# Editing a nanobody against an N-acetyltransferase

The target is an N-acetyltransferase from Actinomycetes.

Target sequence: MTSQGTEESGTSDVSVTNDEAGQQYTASLDGESVGTAAYERSGDSIVFTHTVVEPAAEGRGVGSALVRHALDEAREQQLTVVPKCQFVAAYIERHPEYQDLTN

Starting nanobody, numbered sequentially: QVQLVESGGGLVQAGGSLRLSCTASGRISSNYIIAWFRQAPGKERDRVSAILLYNDKTWYHDSVKGRFTISRDNAKNTVYLQMNSLKPEDTAVYYCAARDAAYDGGDEYYDYWGQGTQVTVSS

Predicted structure:
């Protein structure tokens, strides 16, 4: 399966970083924080607990950008994903390429 | 199934105050945002204020900052909008709505909507 998808232009403005001290991924648009995906580490597992998109940034793909970045990093670090956050769980259900992370 | 019911609207003179209530008929996950919207005739619907149930983080539209306060009473399953220093331009139907905090599709991704309560501010 190729890494190219239909999302390439729709999420190019959203920047996601891992704020390890705060235990959350942070999304930015134009230098402003617009969303977070909080997590807890437990051994070789990463537990996603809350995903929040700022109301002013609704409709701009922020939630999807957060989750995609976080799941890609979890794969790179060989972590098992525990999606306690309903949004993350639903994202994995819709994107089969990430389903093996919950085993 | 959750139903949202607004109350507290009415007619008030400019400079006056009203408190709107939004009561849920069932449990809403703490991962939800409850927002107040308003819509005047012929205008687009605007999000006025919002509160994240998880930690009570709040947001306000610039036109209402300092005048409106959103709050909630978890025991009563109710969110309030205290509206002070009301102006004629605040006249609208006010709606409460609820969405998952992560969903980012604008108004169309709000899972639950109230039927609205009319606020009329006379000059």
């Amino acid at each position: 399966m190729t890494s190219q998808g239909t999302e390439e232009s729709g999420t190019s403005d959203v920047s996601v970083t891992n704020d390890e001290a705060g235990q959350q991924y942070t999304a930015s648009l134009d230098g402003e924080s617009v969303g977070t995906a909080a997590y807890e580490r437990s051994g070789d597992s990463i537990v996603f607990t809350h995903t929040v998109v700022e109301p002013a940034a609704e409709g701009r793909g922020v939630g999807s950008a957060l989750v995609r970045h976080a799941l890609d990093e979890a794969r790179e670090q060989q972590l098992t994903v525990v999606p306690k956050c309903q949004f993350v769980a639903a994202y994995i259900e819709r994107h089969p390429e990430y389903q093996d992370l919950t085993n | 199934q959750v139903q949202l019911v607004e109350s507290g609207g009415g007619l008030v003179q400019a400079g006056g105050s009203l408190r709107l209530s939004c009561t849920a008929s069932g449990r809403i996950s703490s991962n939800y945002i409850i927002a107040w919207f308003r819509q005047a005739p012929g205008k687009e619907r605007d999000r006025v204020s919002a509160i994240l149930l998880y930690n009570d983080k709040t947001w306000y539209h610039d036109s209402v900052k300092g005048r409106f306060t959103i709050s909630r009473d978890n025991a009563k399953n109710t969110v309030y909008l205290q509206m002070n220093s009301l102006k004629p331009e605040d006249t609208a139907v006010y709606y409460c709505a609820a969405r998952d905090a992560a969903y980012d599709g604008g108004d169309e991704y709000y899972d639950y909507w109230g039927q609205g309560t009319q606020v009329t501010v006379s000059s």

All structures and outcomes here are computed predictions, with no binding measured.

## CDR3 and CDR2 along the target's strand

Trial 1 makes S30D+A102L, and the modelled interaction gets much weaker. Binder S30 has no steady contact, but A102 forms a backbone hydrogen bond with target T51 and rests against target F87. The variant has no reliable placement. Leucine may crowd that spot, though the paired edits leave the cause open.

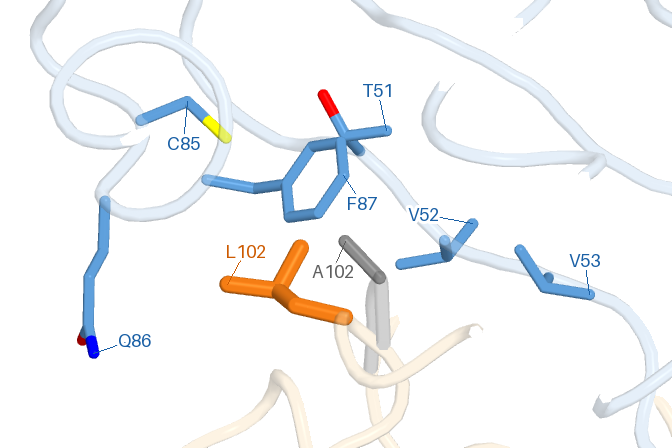
A102L near target T51, V52 and F87, with the old side chain gray, the new one orange and target residues blue. Throughout, dashed lines are the polar contacts of just the one model drawn; the description keeps to bonds found in a majority of the models.

With L52I+Y109I in trial 2, the modelled interface deteriorates sharply. Beforehand, binder L52 touches target V52 and binder Y109 has no steady partner. Afterwards the pose is too uncertain to show what either isoleucine does.

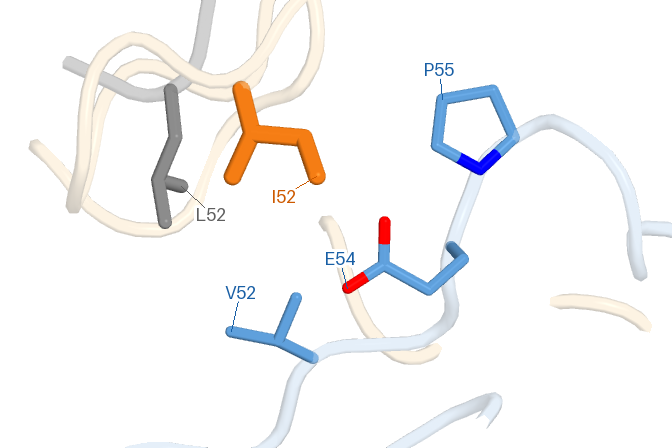
L52I beside target V52, E54 and P55.

Trial 3, L52I+Y54H, is far inferior by the score. Binder Y54 lies against target H50, next to the contact at target V52. A smaller, more polar ring might cover this strand less well, but there is no dependable pose to check.

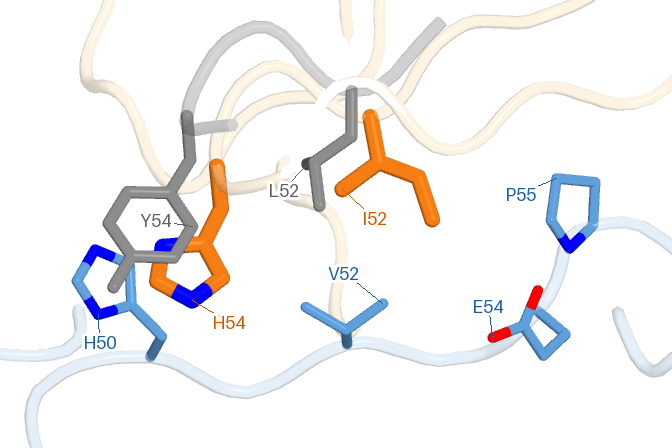
L52I+Y54H with target H50, V52, E54 and P55.

A101K+A102G+Y110F, trial 4, is predicted to diminish binding greatly. The binder's two alanines pair their backbones with target V53 and T51, while its Y110 hydrogen-bonds to target E58. Lysine adds bulk, glycine adds flexibility and phenylalanine lacks a hydroxyl. Any of these could explain why no clear pose emerges.

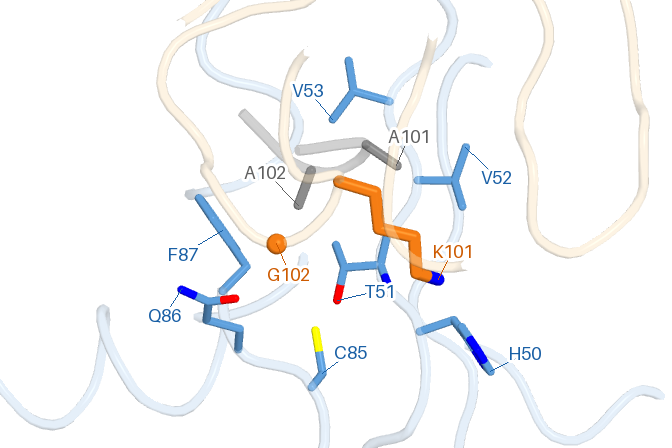
A101K+A102G, overlaid on the earlier design's pose, near target T51, V52, V53 and F87.

## CDR1 and CDR2 around target H50 and V52

In trial 5, N31G+Y54W+G106A makes the modelled interaction much weaker. Binder N31 only grazes target T49 and H50, as binder G106 does target E58 and G59. Tryptophan enlarges the ring against target H50 and may fit poorly, but the variant cannot be placed reliably. The starting design remains the running best.

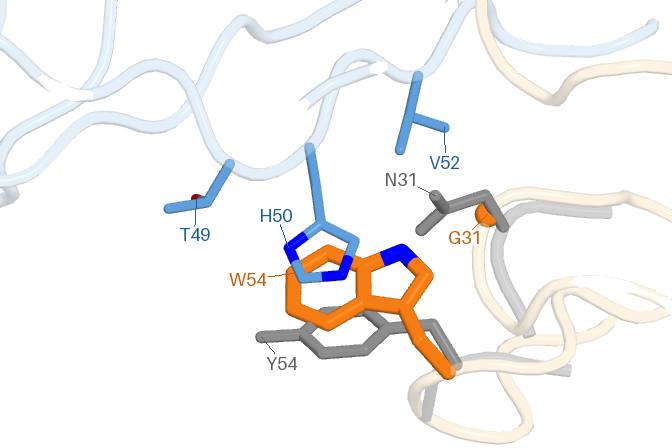
N31G+Y54W near target T49, H50 and V52.

Trial 6 combines S30D+L52I+Y110D, and the modelled interface improves greatly. Binder D30 gains packing and a hydrogen bond with target H50, a natural partner for a carboxylate. The binder's I52 keeps the contact with target V52, while its D110 gives up tyrosine's hold on target E58. Elsewhere, binder N31 reaches target Q86 and binder W59 loses target E54.

All three edits carry forward. Both S30D and L52I appear in earlier losing combinations, so a losing set says little about each member.

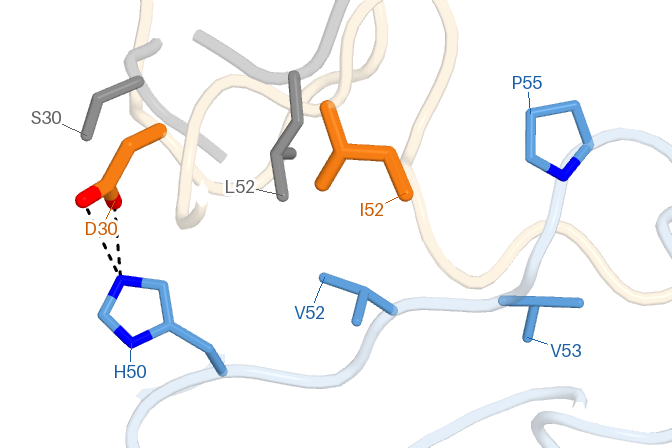
S30D+L52I with target H50, V52, V53 and P55.

I52L+D100L, trial 7, is inferior to the new running best by the score. Either side chain at binder position 52 touches target V52. Binder D100 hydrogen-bonds to target Q86 and touches target F87, whereas leucine only leans on the glutamine. That lost polar bond may matter, though binder Y103 also lets go of target G59.

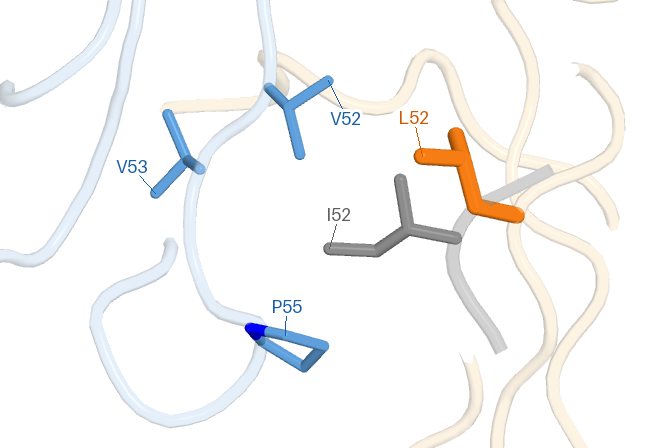
I52L beside target V52, V53 and P55.

Trial 8 introduces N31T+I52Y, and the modelled interaction weakens drastically. Binder N31 and I52 sit against target Q86 and V52 respectively, and the variant has no trustworthy pose. Tyrosine may be too large for a site that accommodates leucine or isoleucine, but threonine could also contribute.

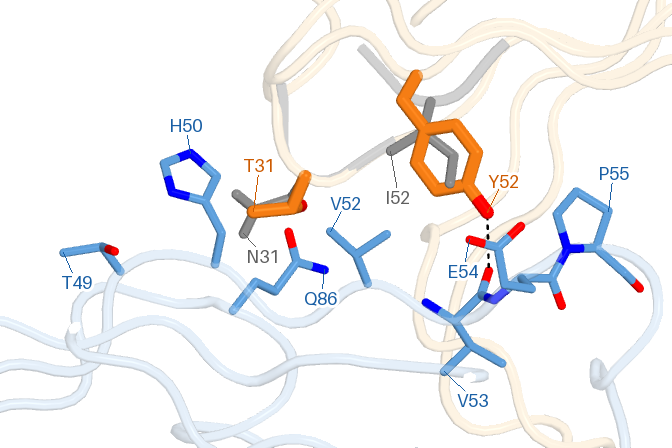
N31T+I52Y near target H50, V52, P55 and Q86.

## The target's Q86 helix and E58 loop

In trial 9, I51L+Y109I is predicted to boost binding. Binder position 51 has no steady target contact before or after. At binder position 109, tyrosine now touches only target F87, while isoleucine spreads across target Q86, F87 and A90, suggesting a better hydrophobic fit to the helix. Binder Y32 also reaches target Q86. Both edits join the running best.

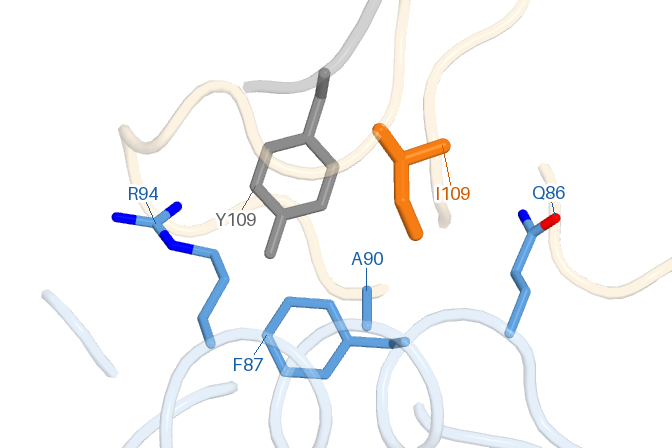
Y109I with target Q86, F87, A90 and R94.

Y103F+D107E leaves the modelled interaction essentially unchanged in trial 10. Either ring at binder position 103 rests on target E58, so the hydroxyl seems dispensable. Binder E107 gains a contact with target F87, but binder E108 loses its salt bridge to target R94. These changes may cancel, and neither edit is kept.

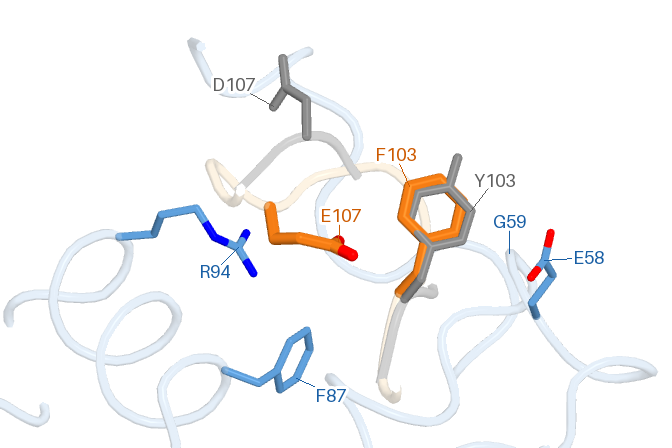
Y103F+D107E near target E58, G59, F87 and R94.

Trial 11 makes W59L+Y103I, and the modelled interface deteriorates badly. Binder L59 still touches target P55. Binder I103 retains target E58 and adds target P55 and a backbone bond to target G59. Although binder D100 slips off target F87, the contacts do not explain so large a decline.

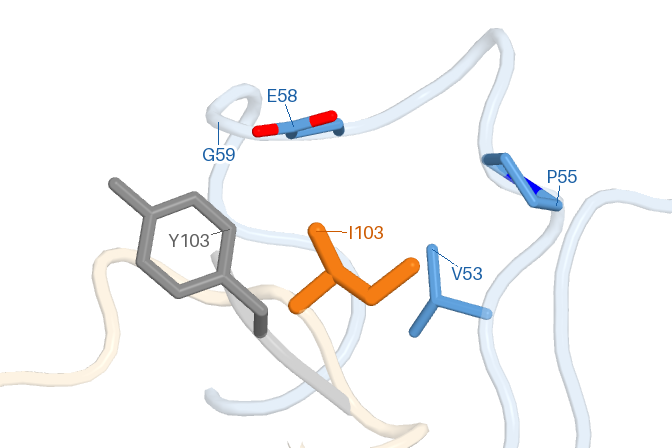
Y103I beside target V53, P55, E58 and G59.

By the score, trial 12's Y32W+G105A is far inferior. Binder position 105 skims target G59 either way, but binder W32 loses tyrosine's contact with target Q86. The binder's N31 and D100 also lose their hydrogen bonds to that glutamine, so the larger ring may disturb a whole cluster.

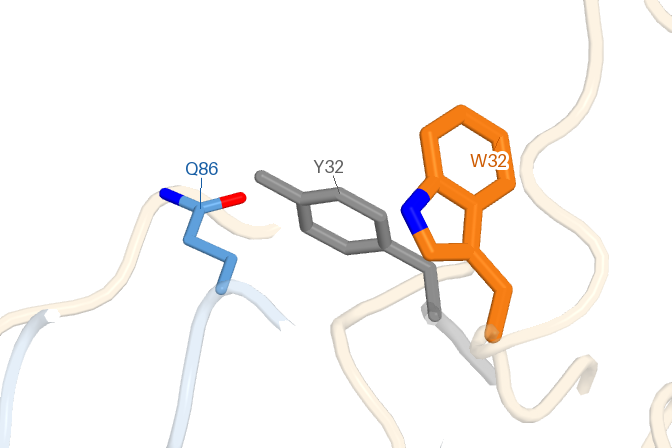
Y32W with target Q86.

The modelled interaction gets much weaker with R99W+D107E+I109V in trial 13. Binder R99's salt bridge to target E58 gives way to a glancing touch, and the shorter valine loses isoleucine's grip on the helix. Binder N31 and Y32 also leave target Q86. A new salt bridge from binder E107 to target R94 apparently cannot compensate.

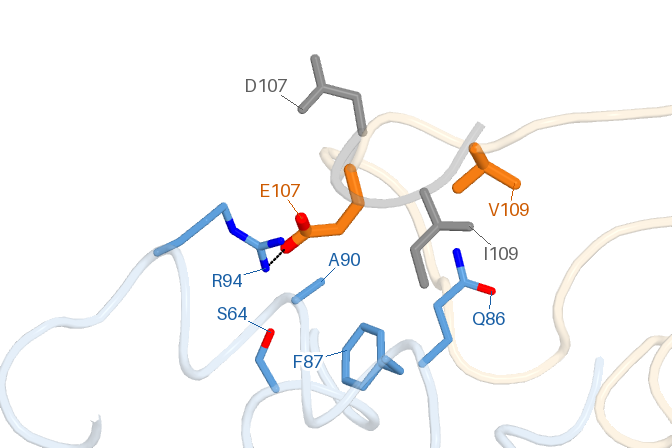
D107E+I109V near target Q86, F87, A90 and R94.

## CDR1 and CDR3 around target Q86 and F87

Trial 14, D30T+D100Y, is predicted to diminish binding substantially. Binder T30 keeps a hydrogen bond to target H50 but loses the packing. Binder Y100 lies against target Q86 and F87 and bonds to their backbones, while binder N31 and Y32 lose target Q86. The bulky ring may gain its contacts at its neighbours' expense.

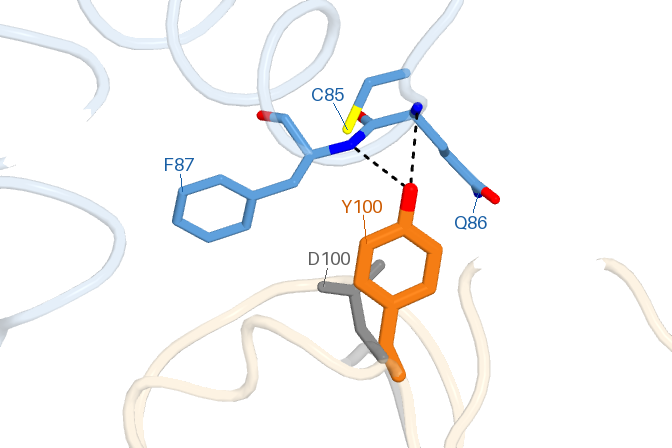
D100Y beside target C85, Q86 and F87.

With N31Q+E108L in trial 15, the modelled interaction gets stronger. Binder Q31, one carbon longer, keeps the hydrogen bonds to the backbones of target T49 and Q86, adds one to target K84's backbone and touches target C85. Binder L108 trades a salt bridge with target R94 for packing across target F87, A90, Y91 and R94, a largely nonpolar surface suited to leucine. Either edit could drive the gain, and both carry forward.

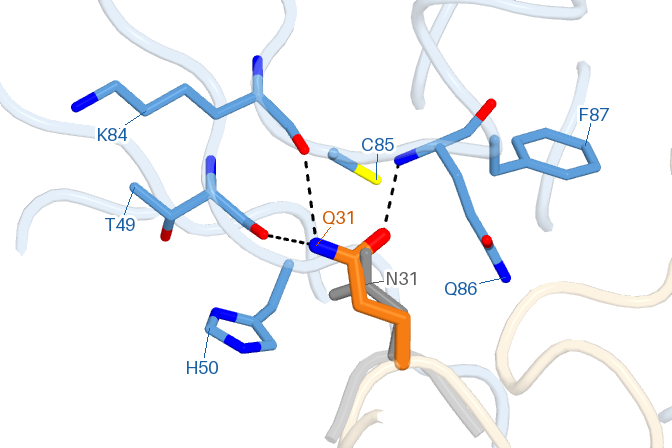
N31Q with target T49, K84, C85 and Q86.

Trial 16 makes I33T+D100E, and the modelled interface deteriorates. Binder I33 brushes target E58, whereas threonine has no steady contact. Binder E100 preserves aspartate's contacts with target Q86 and F87, and binder Y103 loses its packing against target G59. These small differences do not clearly explain the decline, and the running best stands.

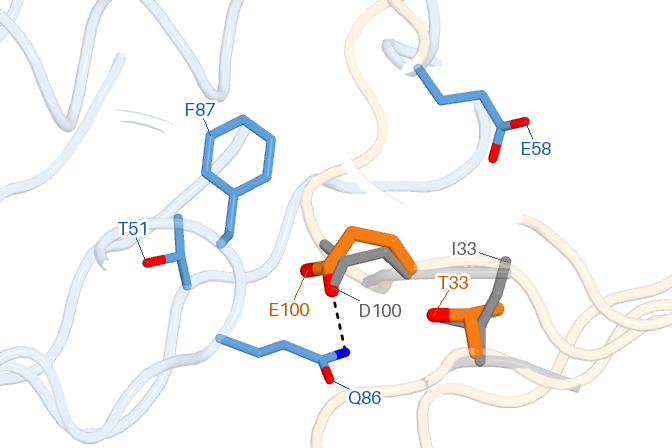
I33T+D100E near target T51, E58, Q86 and F87.

## The whole interface

The best design overall comes from trial 15. It carries S30D+N31Q+I51L+L52I+E108L+Y109I+Y110D and is far superior to the start by the score, with a confidently predicted interface.

Final sequence: QVQLVESGGGLVQAGGSLRLSCTASGRISDQYIIAWFRQAPGKERDRVSALILYNDKTWYHDSVKGRFTISRDNAKNTVYLQMNSLKPEDTAVYYCAARDAAYDGGDLIDDYWGQGTQVTVSS

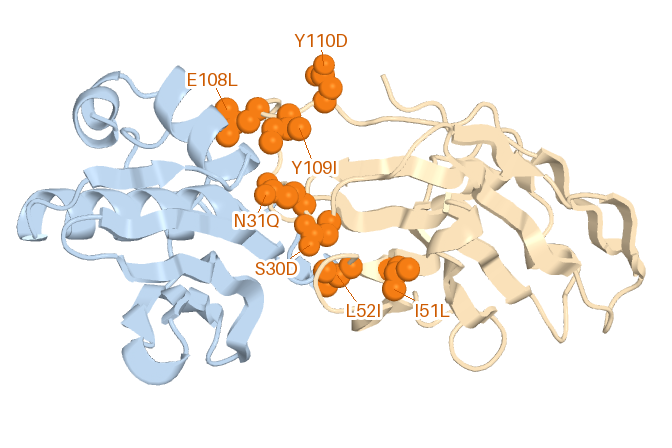
The final complex, with the target pale blue, the binder pale orange and side chains that differ from the start as orange spheres.

What does this target want? Because every trial combines edits, the preferences are inferred. On the target's helix, the predictions favor aliphatic side chains, with binder L108 and I109 covering the surface around target F87 and A90. Beside them, they favor an intact cluster of binder Q31, Y32 and D100 around target Q86, combining hydrogen bonds with packing.

Along the target's strand, they favor binder D30 and Y54 against target H50, a medium-sized hydrophobe such as binder I52 against target V52, and small alanines at binder positions 101 and 102. The target's acidic E54 and E58 are met by the binder's positive K57, R47 and R99. Binder W59 covers target P55, and binder D104 hydrogen-bonds to target G61 and S64.

The predictions disfavor combinations that put bulkier residues at binder positions 32, 52, 54 or 100–102, shrink binder W59 or I109, or remove binder R99's charge. They also argue against gaining a contact at the cost of the cluster around target Q86.